# A minibinder for a Myxococcia DUF1579 protein

A lone tryptophan sits among the phenylalanines and leucines of this binding site, on a strand of a DUF1579 domain-containing protein from Myxococcia. Proline-bearing loops border the strands, and a 66-residue helical minibinder lies against both.

Target sequence: MADTPSASRILESDAGTWDVEVEVRPIPGAAPQKSSGVSVNRIVGGRWLVSDFKNETSGFEGHGVYGWDATKGKYTGVWVDAMRSFLAVAEGDYDDATATMTLAAEAQLPDRVLRWREVTERLDEDTRVYRSIFVLPDGGEFETMTATYRRRRG

Starting binder: SIKELLKNPEIAKYYAMIYVALLKMYDELKKELKTEKGKHDPRIKEKKEIVKDAIDIMYDIFLNLN

Structure prediction before any mutation:
């Protein structure tokens, strides 16, 4: 299948150990709460990116698994963390022209499904910028989280 | 304190998720009040006011976070 996207190469480029600077906004327009952590990303079976994130100060821990779903023709992923029993699921596309992965994510809360957009831009070989964005009822956007990944050099 | 708790990124992110959920609930209640059934049900109006108060409280907590 010559038209299969180079999904494994895109995911493989995210492998490694990354120093992560995190900014979270508790409400729209607020100054961010800042923290930092480490993400250890590895490829399993030549196709699954497994990401283990830990905030080195607070002990927060999160884990993601991402891959290419050939049946859907989309990247797919799941995320779990130590905070909640909510499973976040996501799917979307990589845009070669902008070097940007855009995933539509969702999680089941007790009384509704909450949906948001995850946008990860690849600024260069060693830098990723992740953004988590809600669309509010008035159509405005609320960027709850920004995470800047810088590859750790050994 | 709430100020110290919100420095934890997992708590801050959960706070944001709750806030967004309340905004959506408020919007749903506003739409329900426009229906024939909803506009004659005082419980819907009361729920809307409670949700608005919760939204305002969450916003005010952050404004007073120093």
């Amino acid at each position: 299948m010559a038209d299969t996207p180079s999904a494994s190469r895109i995911l493989e480029s995210d492998a490694g150990t990354w120093d992560v600077e995190v900014e979270v906004r508790p409400i729209p327009g607020a100054a961010p709460q800042k923290s930092s952590g480490v993400s250890v990303n590895r490829i399993v079976g030549g196709r699954w990116l497994v990401s283990d994130f830990k905030n080195e100060t607070s002990g927060f821990e999160g884990h993601g698994v991402y891959g290419w779903d050939a049946t859907k023709g989309k990247y797919t992923g799941v995320w779990v963390d130590a905070m909640r029993s909510f499973l976040a699921v996501a799917e979307g596309d990589y845009d070669d022209a902008t070097a940007t992965m855009t995933l539509a994510a969702e999680a089941q809360l007790p009384d509704r499904v909450l949906r948001w957009r995850e946008v990860t831009e690849r600024l260069d070989e060693d830098t990723r910028v992740y953004r988590s964005i809600f669309v509010l009822p008035d159509g405005g956007e609320f960027e709850t989280m920004t995470a800047t990944y810088r590859r750790r050099r050994g | 304190s709430i100020k110290e708790l919100l420095k934890n990124p997992e708590i801050a992110k959960y706070y944001a998720m709750i806030y967004v959920a309340l905004l959506k609930m408020y919007d749903e209640l506003k739409k329900e009040l426009k229906t024939e059934k909803g506009k004659h049900d005082p419980r819907i109006k009361e729920k809307k006011e409670i949700v608005k108060d919760a939204i305002d409280i969450m916003y005010d907590i952050f404004l007073n976070l120093n």

All structures here are models, and every binding effect is computed, not measured. Each variant is made from, and compared with, the best so far, called the working design. Residues are the binder's unless assigned to the target.

## Helix 2 across the strands

Ala12, in helix 2, rests against the target's Val24. Is the Ala12 to Lys variant predicted to bind worse than the starting design? Yes, far worse. It has no reliable modelled pose, possibly because a long, charged side chain cannot fit where a methyl group sat.

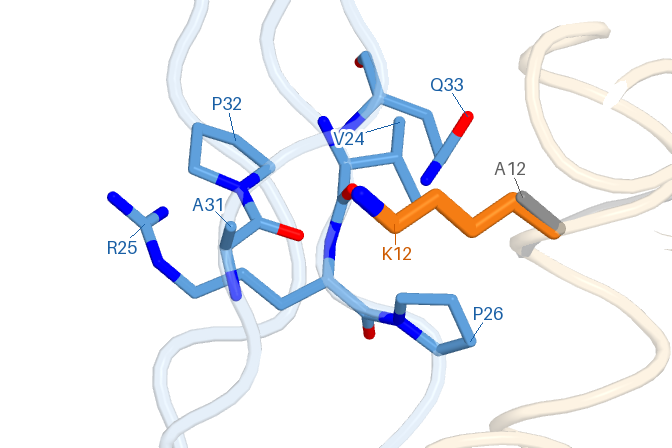
Ala12 to Lys, laid onto the earlier pose near target Val24 and Pro26, with the old side chain gray, the new one orange and target residues blue. Throughout, dashed lines are the polar contacts of just the one model drawn; the text follows the consensus of the predictions, so the two can differ.

Met17 touches the target's Leu114 and Phe134, while Lys24 touches its Leu114 and hydrogen-bonds to its Val135 backbone. Would Met17 to Phe with Lys24 to Tyr improve the binder? Probably, yes, and this becomes the working design. Phe17 keeps methionine's partners and adds the target's Phe86 and Trp116. Tyr24 retains the hydrogen bond and trades Leu114 for the target's Leu136 and Pro137. Rings plausibly cover these nonpolar surfaces better, though neither substitution can be credited alone.

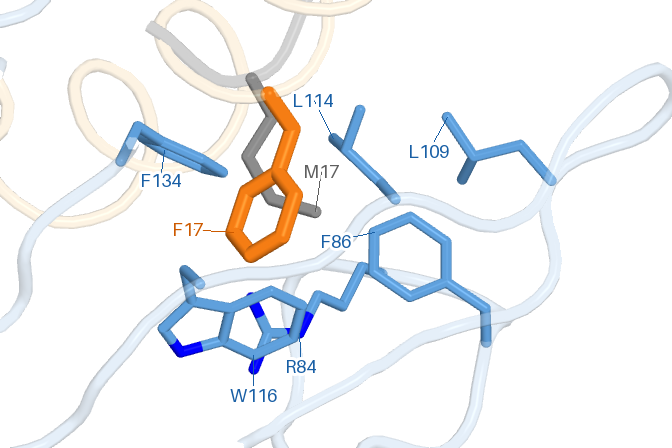
Met17 to Phe, with target Phe86, Leu114, Trp116 and Phe134.

Met25 only grazes the target's Asp111 and Arg112. Would the binder bind better or worse after Met25 to Pro? Far worse, the prediction says. Pro25 still brushes that arginine, so contacts explain little. Proline lacks the backbone NH a helix needs and probably distorts helix 2.

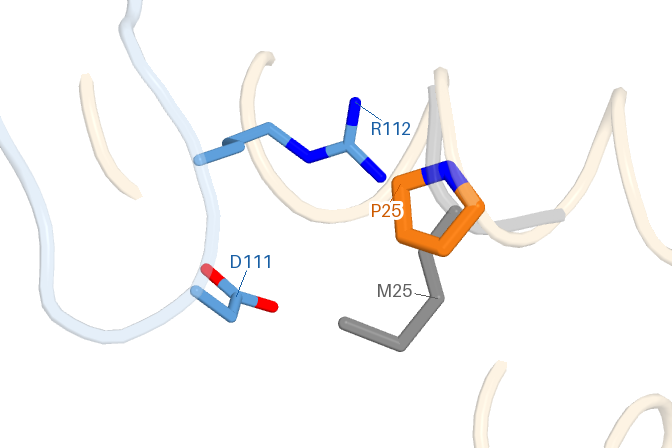
Met25 to Pro, with target Asp111 and Arg112.

What does Met25 to Glu, at the same peripheral spot, do to the interaction? Nothing notable; predicted binding holds, and methionine stays. Glu25 forms a salt bridge with the target's Arg112, but an ion pair at the edge may gain little over contact with water.

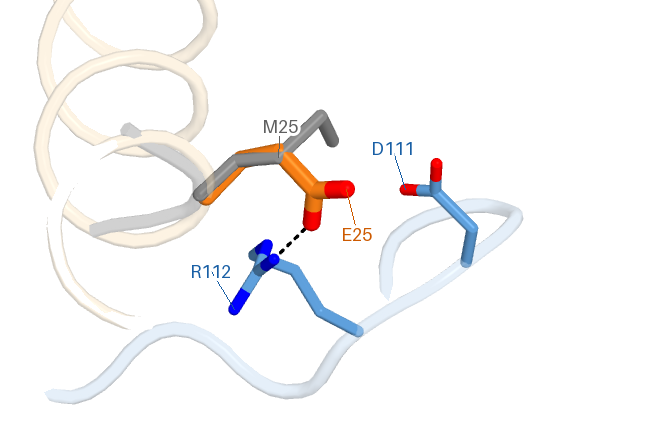
Met25 to Glu, with target Asp111 and Arg112.

## Helix 4 and its surroundings

Asp53 and Ile57, in helix 4, have no lasting contact with the target. Were the binder to carry Asp53 to Glu and Ile57 to Leu, how would it fare? Likely on par with the working design, which is kept. The new residues are chemically similar and also stay off the interface.

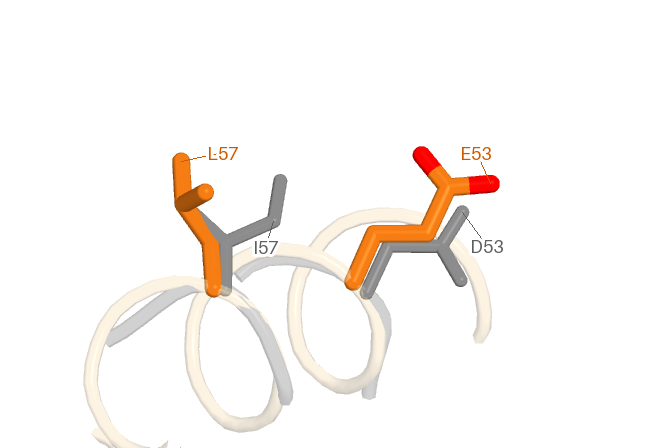
Asp53 to Glu and Ile57 to Leu, with no target residue near enough to draw.

Leu63 skims the target's loop at Ile27, Gly29 and Ala30. Is the Leu63 to Asn variant expected to bind worse? No, they are comparable, and leucine remains. Asn63 loses that light touch, which apparently contributes little.

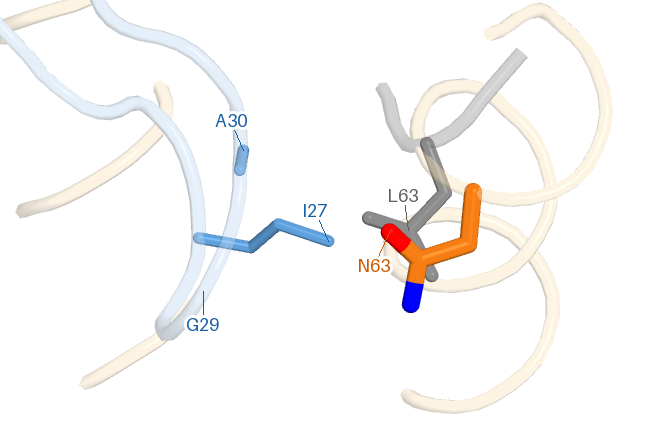
Leu63 to Asn, with target Ile27, Gly29 and Ala30.

## Along helix 2 and the loop before it

Glu10 lies on the target's Phe60, and Ala16 on its Pro26 and Phe142. Would Glu10 to Val with Ala16 to Leu make a better binder? Probably not; it looks far worse. The model finds no dependable pose. Leucine may crowd alanine's space, but a cost from valine cannot be excluded.

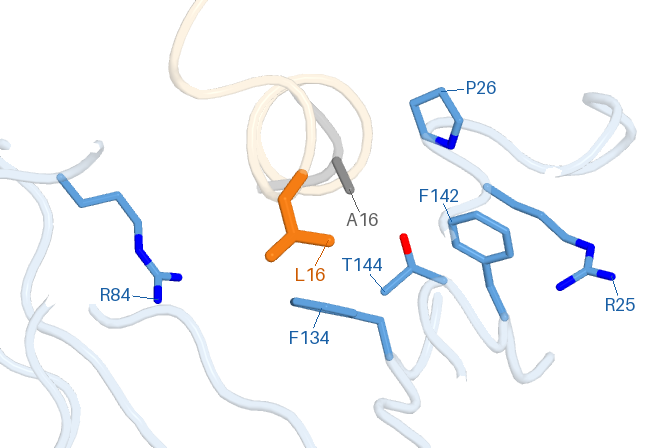
Ala16 to Leu, with target Pro26, Phe134, Phe142 and Thr144.

Would binding be better or worse after Glu10 to Pro, again over the target's Phe60? Neither, it should be similar, so glutamate stays. Pro10 touches the target's Ser58, Phe60 and Met83. Unlike position 25, this one is in the first helical turn, where proline is usually easy to accommodate.

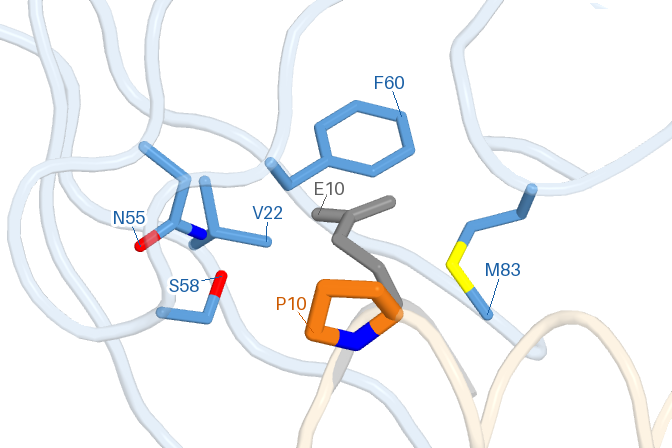
Glu10 to Pro, with target Ser58, Phe60 and Met83.

Tyr24 hydrogen-bonds to the target's Val135 backbone and leans on its Leu136 and Pro137. What does Tyr24 to Phe do to the interaction? Little, by prediction, and tyrosine is retained. Phe24 keeps the packing without the hydrogen bond, suggesting that the hydroxyl is dispensable.

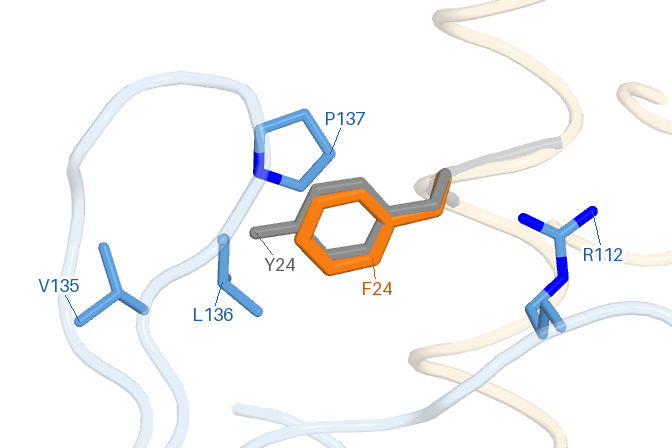
Tyr24 to Phe, with target Val135, Leu136 and Pro137.

Asn8, in the loop before helix 2, makes a backbone hydrogen bond with the target's Gln33. Were the binder to carry Asn8 to Gln, how would it compare? Likely level with the working design, which stands. Gln8 has no persistent contact, but Ala12 now meets that target glutamine, perhaps compensating.

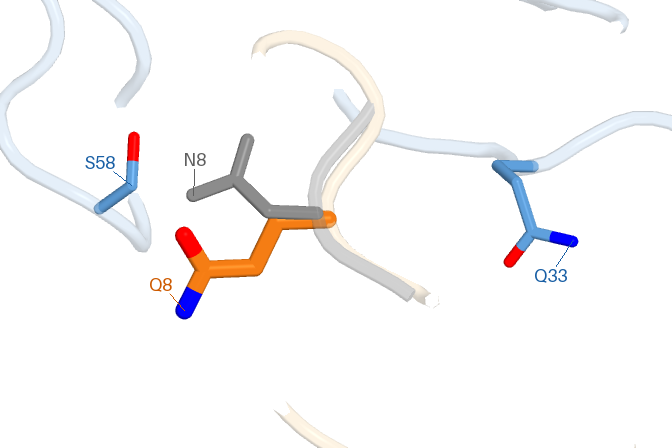
Asn8 to Gln, with target Gln33 and Ser58.

Asp27 sits against the target's Pro137. Is the Asp27 to Met variant predicted to be weaker? No, it is about equal and is not adopted. Met27 touches the same proline, so this contact seems indifferent to charge.

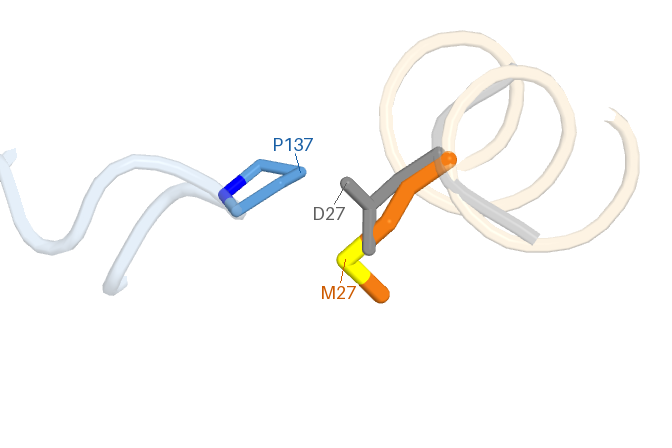
Asp27 to Met, with target Pro137.

Ala16 nestles against the target's Pro26 and Phe142, and Tyr24 meets its Val135 to Pro137 stretch. Would Ala16 to Ile with Tyr24 to Trp help? Probably not; predicted binding is much worse. Ile16 adds the target's Phe134 and Thr144, while Trp24 keeps its packing but lacks the hydrogen bond. Ala12 loses the target's Val24 and Pro26, and Tyr19 its Pro28. Isoleucine may wedge the helix away, though tryptophan could share the blame.

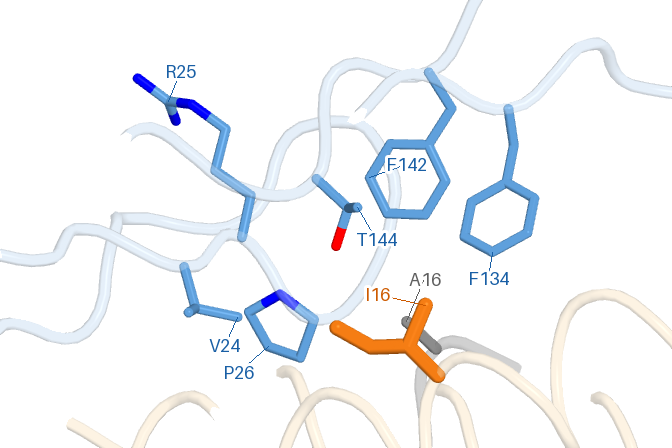
Ala16 to Ile, with target Pro26, Phe134, Phe142 and Thr144.

Pro9 covers the target's Val24 and its Gln33 to Ser35 stretch, and Asp27 touches its Pro137. Is binding better or worse after Pro9 to Ser with Asp27 to Glu? Neither, in the model, and both are set aside. Ser9 still touches the target's Val24 and Gln33 and hydrogen-bonds to its Ser35, perhaps offsetting lost packing. Glu27 keeps aspartate's contact.

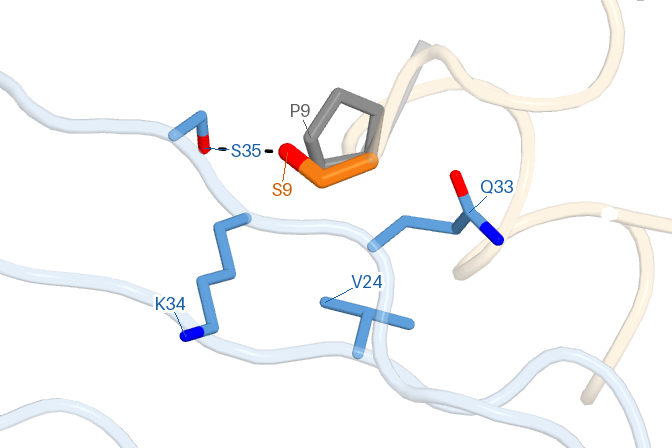
Pro9 to Ser, with target Val24, Gln33, Lys34 and Ser35.

Tyr14 lightly brushes the target's Met83, Arg84 and Phe86. What does Tyr14 to Gln do to the interaction? Nothing notable is predicted, so tyrosine stays. Gln14 settles against the first two, suggesting that no ring is needed here.

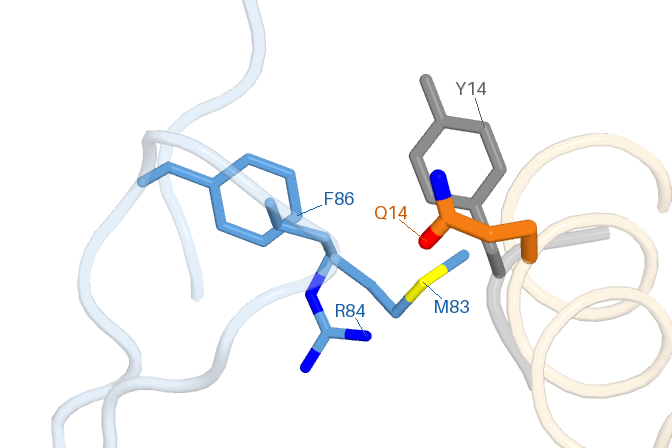
Tyr14 to Gln, with target Met83, Arg84 and Phe86.

Ala21 just reaches the target's Leu109, Arg112 and Leu114, and Glu28 forms a salt bridge with that arginine. Were the binder to carry Ala21 to Ser and Glu28 to Ala, how would it fare? Likely worse than the working design. Ala28 loses the salt bridge, and Ser21 grazes only the target's Leu109 and Arg112. The missing ion pair, a hydroxyl beside nonpolar residues, or both could be responsible.

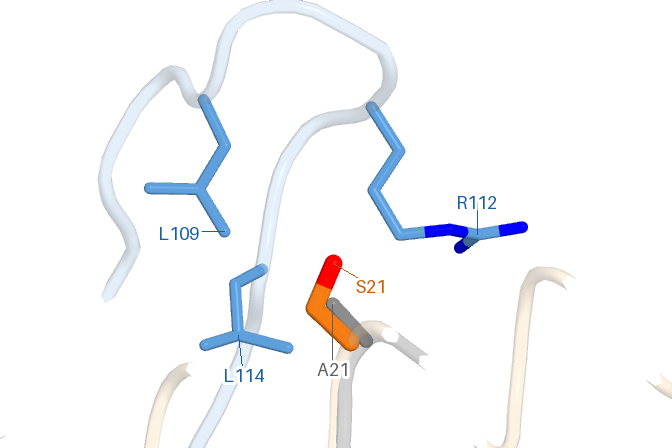
Ala21 to Ser, with target Leu109, Arg112 and Leu114.

## Around the target's Pro26 and Ile27

Ala16 fits against the target's Pro26 and Phe142. Is the Ala16 to Gln variant predicted to bind worse? Yes, by a wide margin. Gln16 hydrogen-bonds to the target backbone at Arg25 and Thr144 but loses its contact with Phe142. Ala12 also leaves the target's Val24, and Tyr19 its Pro28. This lone substitution echoes the leucine and isoleucine variants, pointing to size as the likely problem.

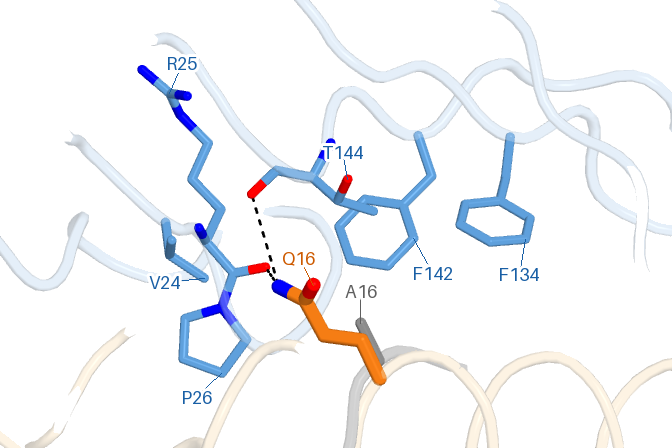
Ala16 to Gln, with target Arg25, Pro26, Phe142 and Thr144.

Tyr59, in helix 4, leans on the target's Ile27. Would Tyr59 to Gln make the binder better? Probably, yes, and it becomes the working design. Gln59 keeps that contact, Ala16 gains a backbone-to-backbone hydrogen bond with the target's Pro26, and Leu63 settles on its Gly29, although Pro9 loses its contact with target Val24. The slimmer side chain may let the target's loop sit closer.

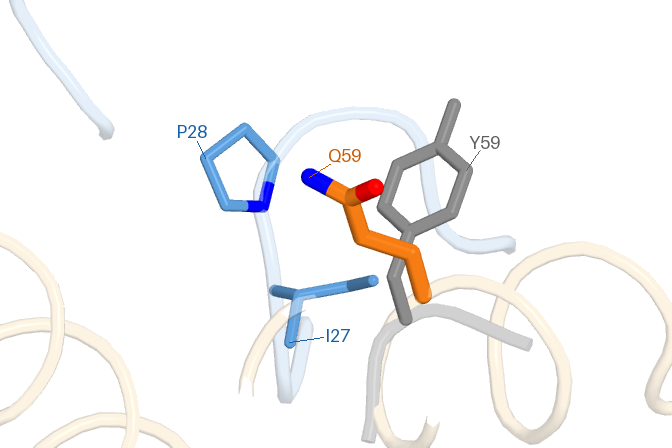
Tyr59 to Gln, with target Ile27 and Pro28.

## What this target wants

The best design overall carries Met17 to Phe, Lys24 to Tyr and Tyr59 to Gln. It is predicted to bind far better than the starting design, with a confidently modelled interface.

Final binder: SIKELLKNPEIAKYYAFIYVALLYMYDELKKELKTEKGKHDPRIKEKKEIVKDAIDIMQDIFLNLN

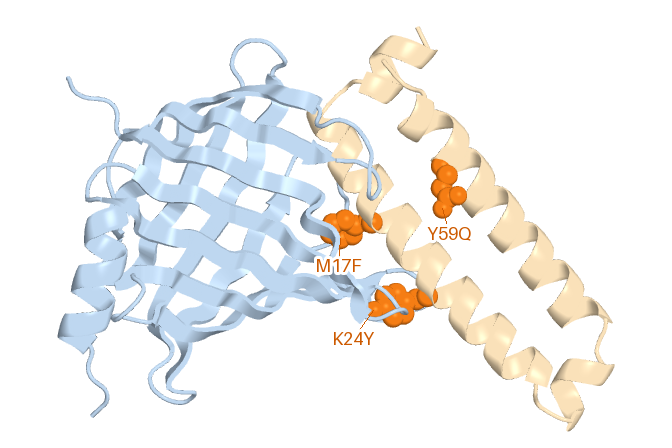
The final complex, with the target pale blue, the binder pale orange and side chains that differ from the start as orange spheres.

The predictions favor an intact helix 2 with alanines at 12 and 16, close against the target's Val24, Pro26 and Phe142. They favor a pair of aromatics: Phe17 in the target's patch around Trp116, and tyrosine or phenylalanine at 24 on its Leu136 and Pro137. Between them, nonpolar Val20 meets the target's Phe134 and Phe142, though it is never varied. Beside the target's Ile27, glutamine is preferred to tyrosine at 59. Ala21 and Glu28, near the target's Arg112, are best kept together.

Positions 8, 9, 10, 14, 27, 53, 57 and 63 each tolerate some change in the models. The predictions argue against lysine at 12, proline within helix 2 at 25, and larger side chains at 16, even when they bring new hydrogen bonds.